The starting design was a nanobody set against a largely helical surface of a PROP1-like PPR domain-containing protein from fabid plants.

Target sequence: MAMASSANKKKPKNNQTPESQFSCNLNFYSKSKDLHSAISLYDTALSQSTRLNQHHFNTLLYLCSISLNDPSTKDLSLRYGFRVFDHMVSNGIKTQ

Starting nanobody: EVQLVESGGGLVQAGGSLRLSCVASGIIDSIYSMAWYRQPPGNERDWVATIGRFGTSYADSVKGRFTVSRDNAKNTLYLQMNSLEPEDTATYYCWDSKNKIWGQGTLVTVSS

Here is the predicted structure of the unmutated complex.
Amino acid sequence: MAMASSANKKKPKNNQTPESQFSCNLNFYSKSKDLHSAISLYDTALSQSTRLNQHHFNTLLYLCSISLNDPSTKDLSLRYGFRVFDHMVSNGIKTQ
Amino acid sequence: EVQLVESGGGLVQAGGSLRLSCVASGIIDSIYSMAWYRQPPGNERDWVATIGRFGTSYADSVKGRFTVSRDNAKNTLYLQMNSLEPEDTATYYCWDSKNKIWGQGTLVTVSS
């Protein structure tokens, strides 16, 4: 769902699981290329013990990789790129 | 067009506290995040903290000592800095993720 570019046309659905709520919000921030909001969402999910799947990890890593090209997000991209990658590997999820 | 103005910097002794403010001249869209960065003398600008719609994130070096918050009614971002160390000496910058703009910076000097 897209909140930033089409707020009047779309609103968050009533999701029943933390994982599905995380997916919805992550997709929104990924489409708007908002790394700062995505990492804030990620850290909040970790504090709530939300389980992440392969799609979630792939989306986070992709967002970090495209954010490396912007000096304003390079530092954050490197920090969270490594954290997210290590988290994914620790959960047994492959990078392919 | 939004402009960001930081304030609250100054000289403080190690172990002390300081509160920074960043006032936006335009409307802040709370869907997007805001962040604090800092640039130590002679170094690159480093990420410090982010506040988003759903929560906050902190660099490991400041976690437990710094708290980011915002008052959307006042278009203001805050950084409460406690237990300051000389390594926290830097120019602190506000960042707005929606407009991708920086503030002018406010200097914090922590003496030992």

Every structure and outcome here was computed, and none has been tested experimentally. Residues are numbered sequentially along each chain, without an antibody numbering scheme, and all mutations were in the binder.

CDR1 lay against the target's Phe28, Tyr29, His36 and Ser37, while CDR2 reached across to its Asn25, Ser40, Leu41, Asp43 and Thr44. From CDR3, Trp95 met the target's His36. The framework also took part, with Trp47 resting on the target's Leu76, Arg79 and Tyr80.

## Round 1: R53T+F54N

In CDR2, Arg53 only grazed the target's Tyr29, while Phe54 packed against its Asn25, Tyr29 and Leu41. Taken together, the mutations appeared to strongly disfavor predicted binding, and no reliable pose emerged. Losing the ring from a partly hydrophobic patch was a plausible cause, though the two changes could not be separated.

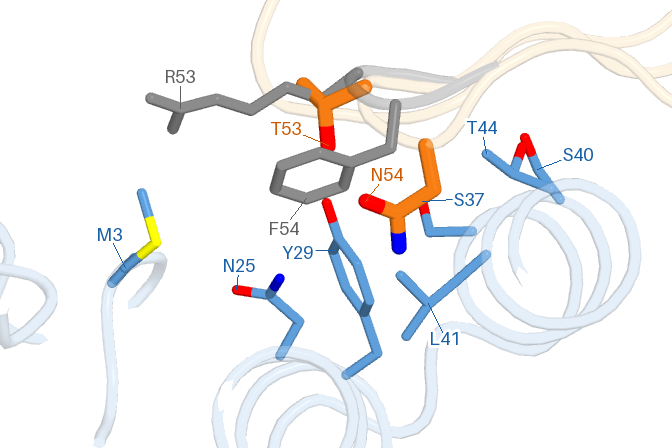
R53T+F54N laid onto the parent's pose near target Asn25, Tyr29 and Leu41, with old side chains gray, new ones orange and target residues blue. The close-ups each come from a single predicted structure, whose polar contacts are dashed; a bond that most other predictions lack is treated as absent in the text.

## Round 2: T50Q

Thr50 in CDR2 rested against the target's His36. The T50Q form was predicted to perform better and became the parent. Gln50 kept that packing and added a hydrogen bond to the histidine's backbone, probably because its longer side chain brought an amide within reach. The binder's Ser97 also settled onto His36.

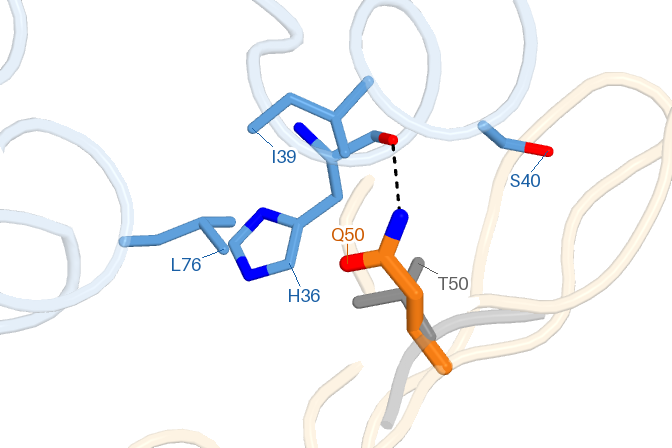
T50Q beside target His36, Ile39 and Ser40.

## Round 3: Y32G

Tyr32 in CDR1 packed on the target's Phe28 and Asp34. Relative to the parent, Y32G made the modelled interaction far weaker, with no dependable pose. Glycine removed the ring and may also have loosened the loop.

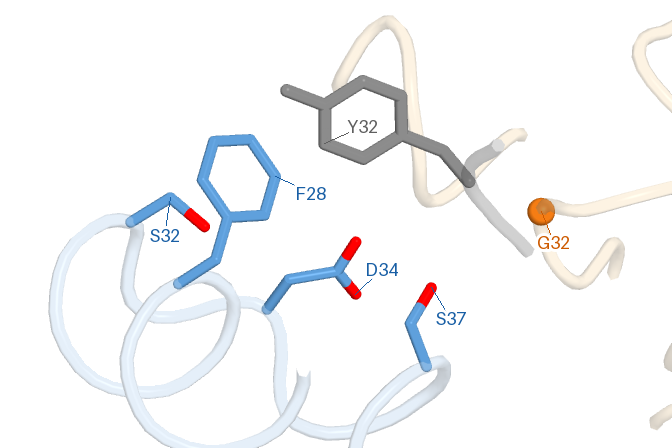
Y32G near target Phe28 and Asp34.

## Round 4: I31G

Ile31 in CDR1 leaned on the target's Phe28 and hydrogen-bonded through its backbone to Tyr29. On its own, I31G appeared to disfavor predicted binding. The hydrogen bond survived but the packing did not, suggesting that hydrophobic cover for Phe28 mattered.

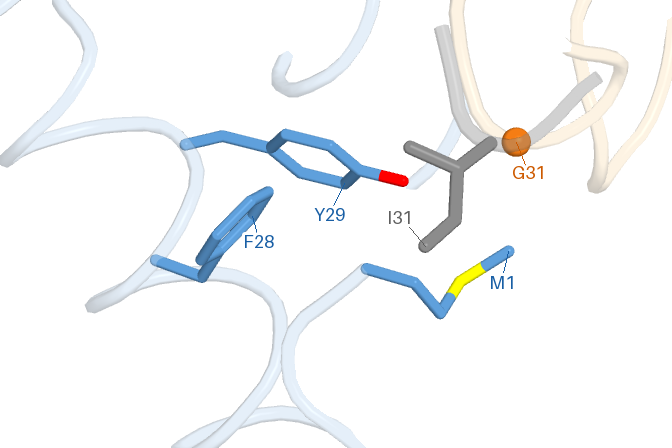
I31G near target Phe28 and Tyr29.

## Round 5: K100E

Lys100 in CDR3 hydrogen-bonded to the backbone of the target's Lys33. The K100E form performed far worse than the parent in the prediction and found no convincing pose. Glutamate cannot donate to a backbone carbonyl, and the neighboring target Asp34 may have repelled it.

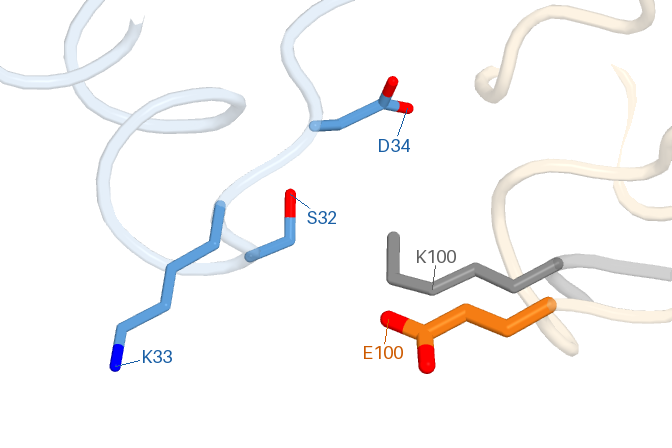
K100E by target Ser32, Lys33 and Asp34.

## Round 6: Y32F+S33A

In CDR1, Tyr32 touched the target's Phe28 and Asp34, while Ser33 packed on its His36 and hydrogen-bonded to its Ser37 through both side chain and backbone. The pair strengthened the computed interaction and was carried forward. Phe32 now packed on Phe28 alone, and Ala33 sat against both His36 and Ser37, keeping the backbone bond. Shedding two hydroxyls may have given a snugger fit, but this round could not apportion the credit.

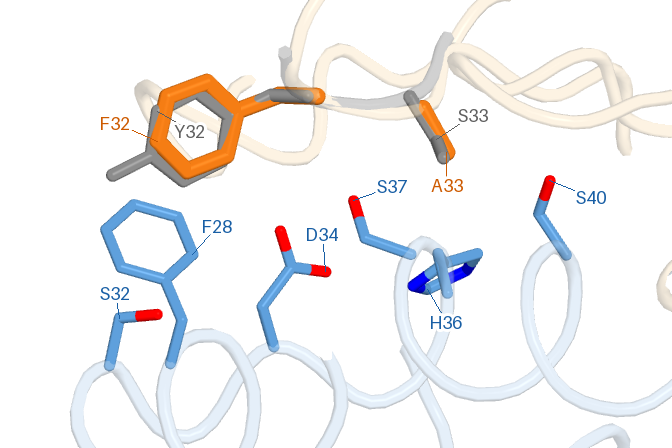
Y32F+S33A among target Phe28, Asp34, His36 and Ser37.

## Round 7: R53K+W95Q

Arg53 brushed the target's Asn25, Tyr29 and Ser40, while Trp95 both packed on and hydrogen-bonded to its His36. Together, the mutations appeared to weigh heavily against predicted binding, leaving no trustworthy pose. Losing the broad indole seemed the likelier cause, although neither change was tried alone.

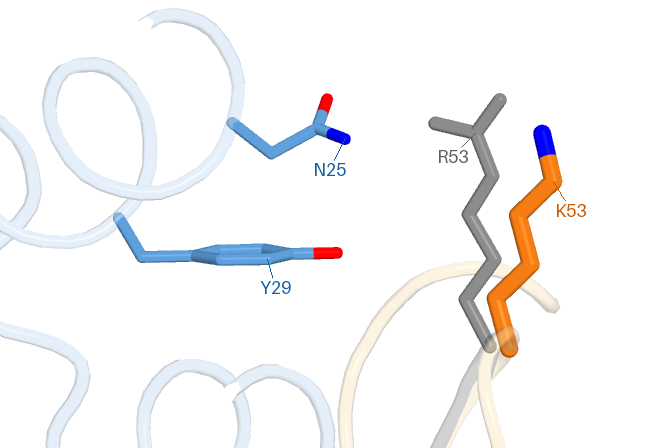
R53K laid onto the parent's pose near target Asn25 and Tyr29.

## Round 8: G52S+S97I

Gly52 in CDR2 lay just within reach of the target's Ser40, and Ser97 in CDR3 hydrogen-bonded to its Asp34 and packed on His36. This form was predicted to perform far worse than the parent and could not be placed confidently. Both mutations added bulk, and isoleucine also removed a hydroxyl, so either could have been responsible.

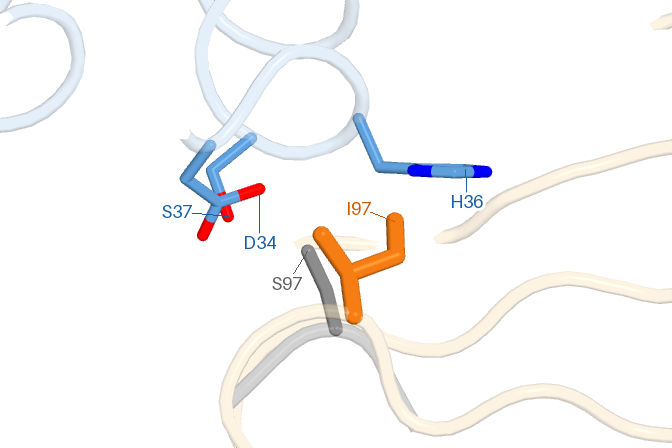
S97I laid onto the parent's pose near target Asp34 and His36.

## Round 9: F32Y

Phe32 packed on the target's Phe28. Restoring tyrosine made the modelled interaction weaker. The ring still met Phe28, but the binder's Ser97 lost its packing on the target's His36, perhaps because the hydroxyl shifted the fit. This suggested that Phe32 had supplied at least part of the gain in round 6.

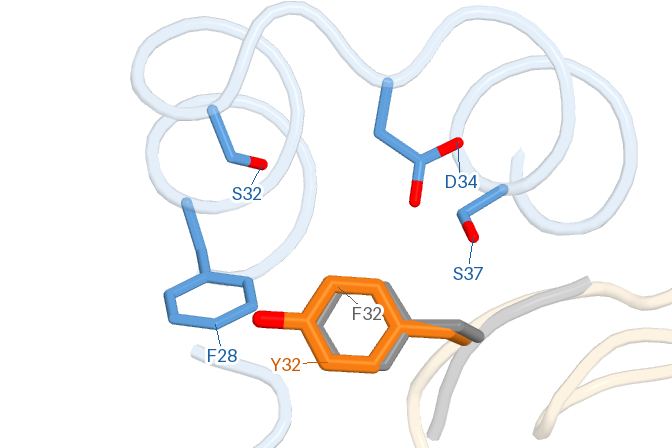
F32Y near target Phe28 and Asp34.

## Round 10: F54R

Phe54 packed among the target's Asn25, Tyr29, Leu41 and Thr44, with a backbone hydrogen bond to the threonine. Taken alone, F54R appeared to sharply disfavor predicted binding, and no credible pose remained. A flexible, charged side chain was probably a poor substitute for a ring on this uncharged patch.

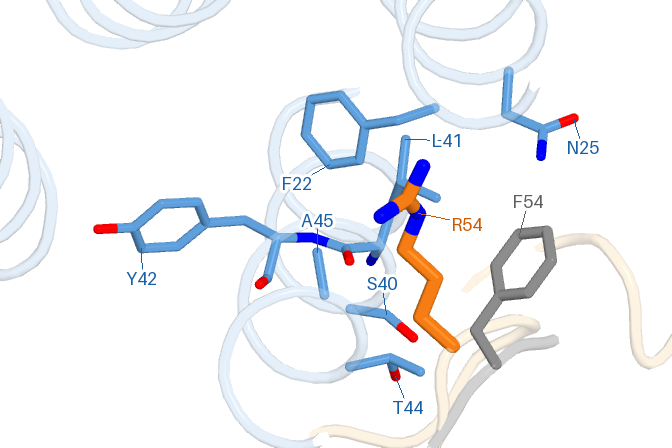
F54R laid onto the parent's pose near target Asn25, Leu41 and Thr44.

## Round 11: G55A

Gly55 in CDR2 made a backbone hydrogen bond to the target's Ser40. The G55A form was predicted to outperform the parent and replaced it. Ala55 kept the bond, and the backbone of the binder's Phe54 formed another to Ser40, perhaps because alanine steadied the turn. In the framework, Tyr37 gained packing on the target's Ser72, while Trp47 let go of its Asp75, Arg79 and Tyr80.

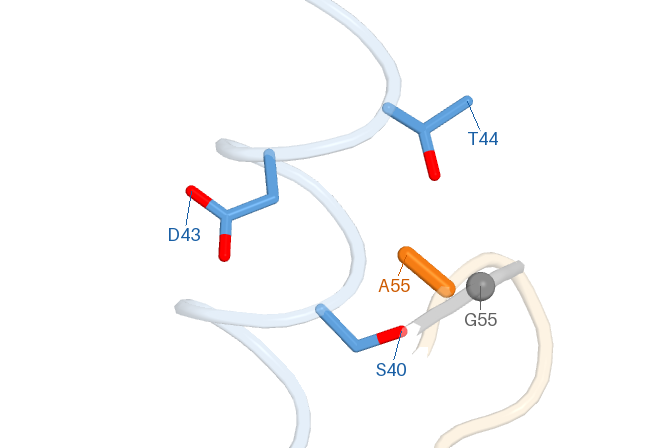
G55A beside target Ser40, Asp43 and Thr44.

## Round 12: Q50T+G52A

Gln50 gripped the target's His36, and Gly52 skimmed its Ser40. Relative to the parent, the pair weakened the computed interaction. Thr50 lost the hydrogen bond, and Ala52 made only glancing contact with the target's Ser37 and Ser40. The binder's Phe54 lost its packing on Tyr29 and its bond to Ser40, and new CDR1 contacts with the target's Asp34 evidently did not compensate. The result fitted round 2, though Ala52 may have contributed.

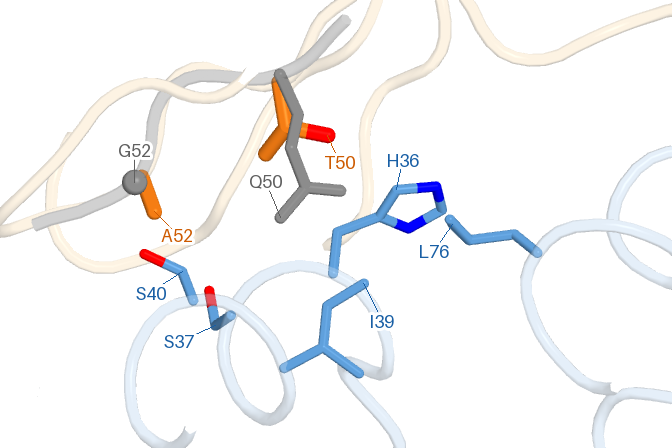
Q50T+G52A near target His36, Ser37 and Ser40.

## Round 13: G52A+A55G

Gly52 lay lightly against the target's Ser40, to which Ala55's backbone was hydrogen-bonded. Together, these mutations appeared to strongly disfavor predicted binding. Gly55 kept its bond, but the binder's Phe54 again lost its own to Ser40, along with its packing on the target's Thr44. The drop seemed large for merely undoing round 11, hinting that even a methyl at position 52 displaced the loop.

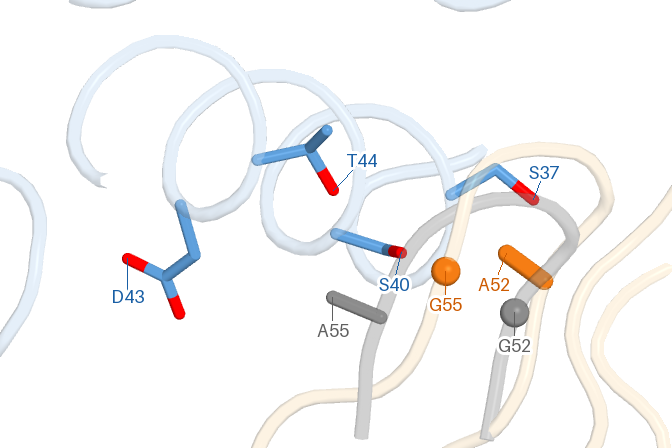
G52A+A55G near target Ser37, Ser40 and Thr44.

## Round 14: S97R

Ser97 hydrogen-bonded to the target's Asp34. The S97R form fared far worse than the parent in the prediction, with no settled pose. Arginine could in principle pair with aspartate, but it was probably too long for this space.

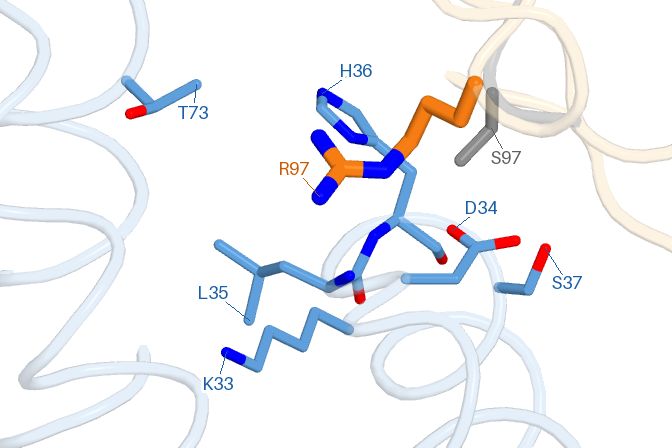
S97R laid onto the parent's pose near target Asp34 and His36.

## Round 15: Y58R

Tyr58 in CDR2 made only marginal contact with the target's Arg79. Y58R left the predicted interaction about as strong as before, and the parent was kept. Arg58 had no persistent target contact, as might be expected at the rim of the interface.

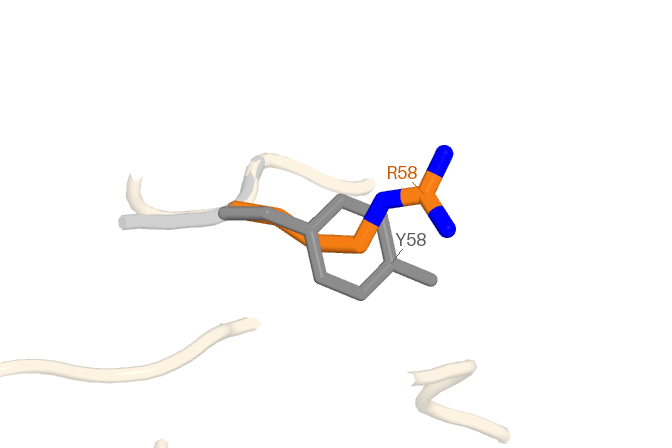
Y58R, with no target residue close enough to be drawn.

## Round 16: S97Y

The parent's Ser97 offered its hydroxyl to the target's Asp34. Taken on its own, S97Y appeared to strongly disfavor predicted binding and gave no reliable pose. Tyrosine carries its hydroxyl much farther out, and, as with isoleucine and arginine, size was the likely problem.

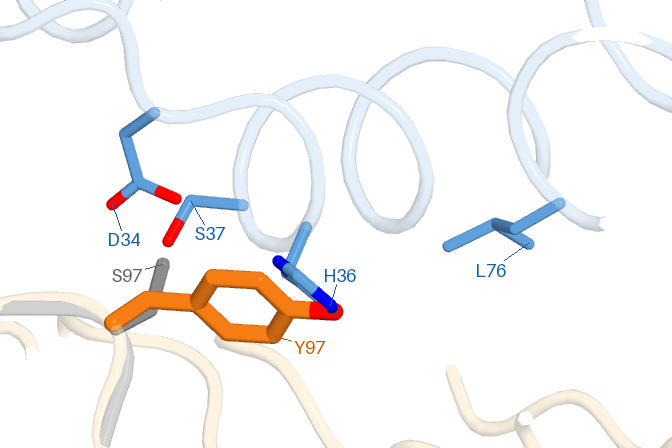
S97Y laid onto the parent's pose near target Asp34, His36 and Ser37.

## Round 17: A35Y+F54N

Ala35 in CDR1 just reached the target's His36, while Phe54 filled the patch between its Asn25, Tyr29, Leu41 and Thr44. This form was predicted to perform far worse than the parent, without a dependable pose. Losing the ring fitted rounds 1 and 10, but Tyr35 could also have crowded His36.

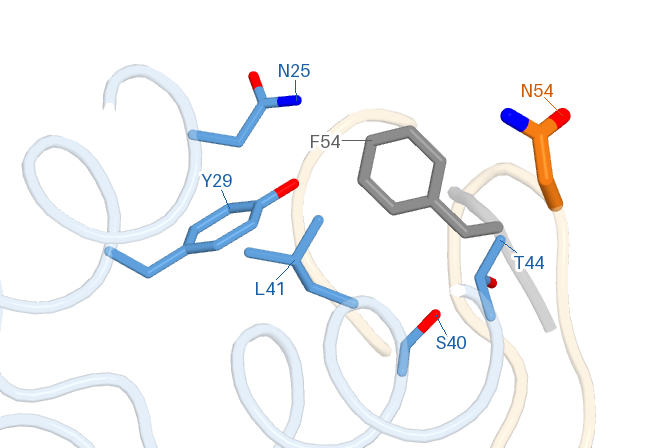
F54N laid onto the parent's pose near target Asn25, Tyr29, Leu41 and Thr44.

## The final design

The best design came from round 11 and carried Y32F+S33A+T50Q+G55A. It was predicted to bind far better than the start, with a confidently modelled interface.

Final nanobody: EVQLVESGGGLVQAGGSLRLSCVASGIIDSIFAMAWYRQPPGNERDWVAQIGRFATSYADSVKGRFTVSRDNAKNTLYLQMNSLEPEDTATYYCWDSKNKIWGQGTLVTVSS

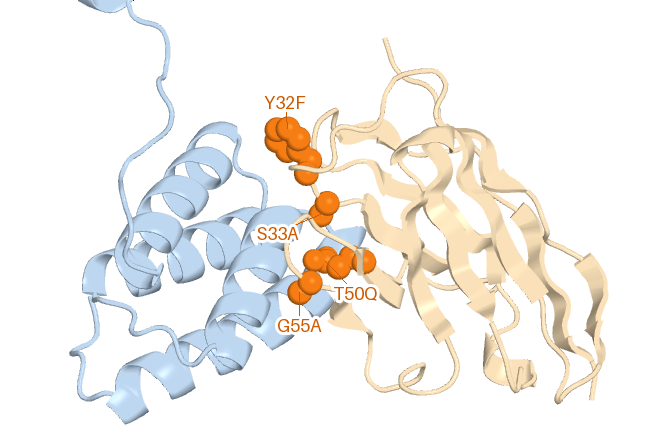
The final complex, with the target pale blue, the binder pale orange and side chains that differ from the start as orange spheres.

## What this target wants

The predictions favored surrounding the target's His36 with the binder's Gln50, Trp95 and a small residue at 33, although only the glutamine was tested alone. The target's Phe28 suited hydrophobic cover from Ile31 and Phe32, with phenylalanine preferred to tyrosine. Its Asn25, Tyr29, Leu41 and Thr44 patch favored the ring of Phe54, while the binder's Ala55 and probably Gly52 helped seat that loop against the target's Ser40. The target's Lys33 and Asp34 loop suited a short hydrogen-bond donor at binder position 97 and lysine at 100.

The predictions argued against glycine at binder positions 31 or 32, polar or charged replacements at 54, added bulk at 97 and probably 52, and an acid at 100. Position 58 tolerated the one change tried.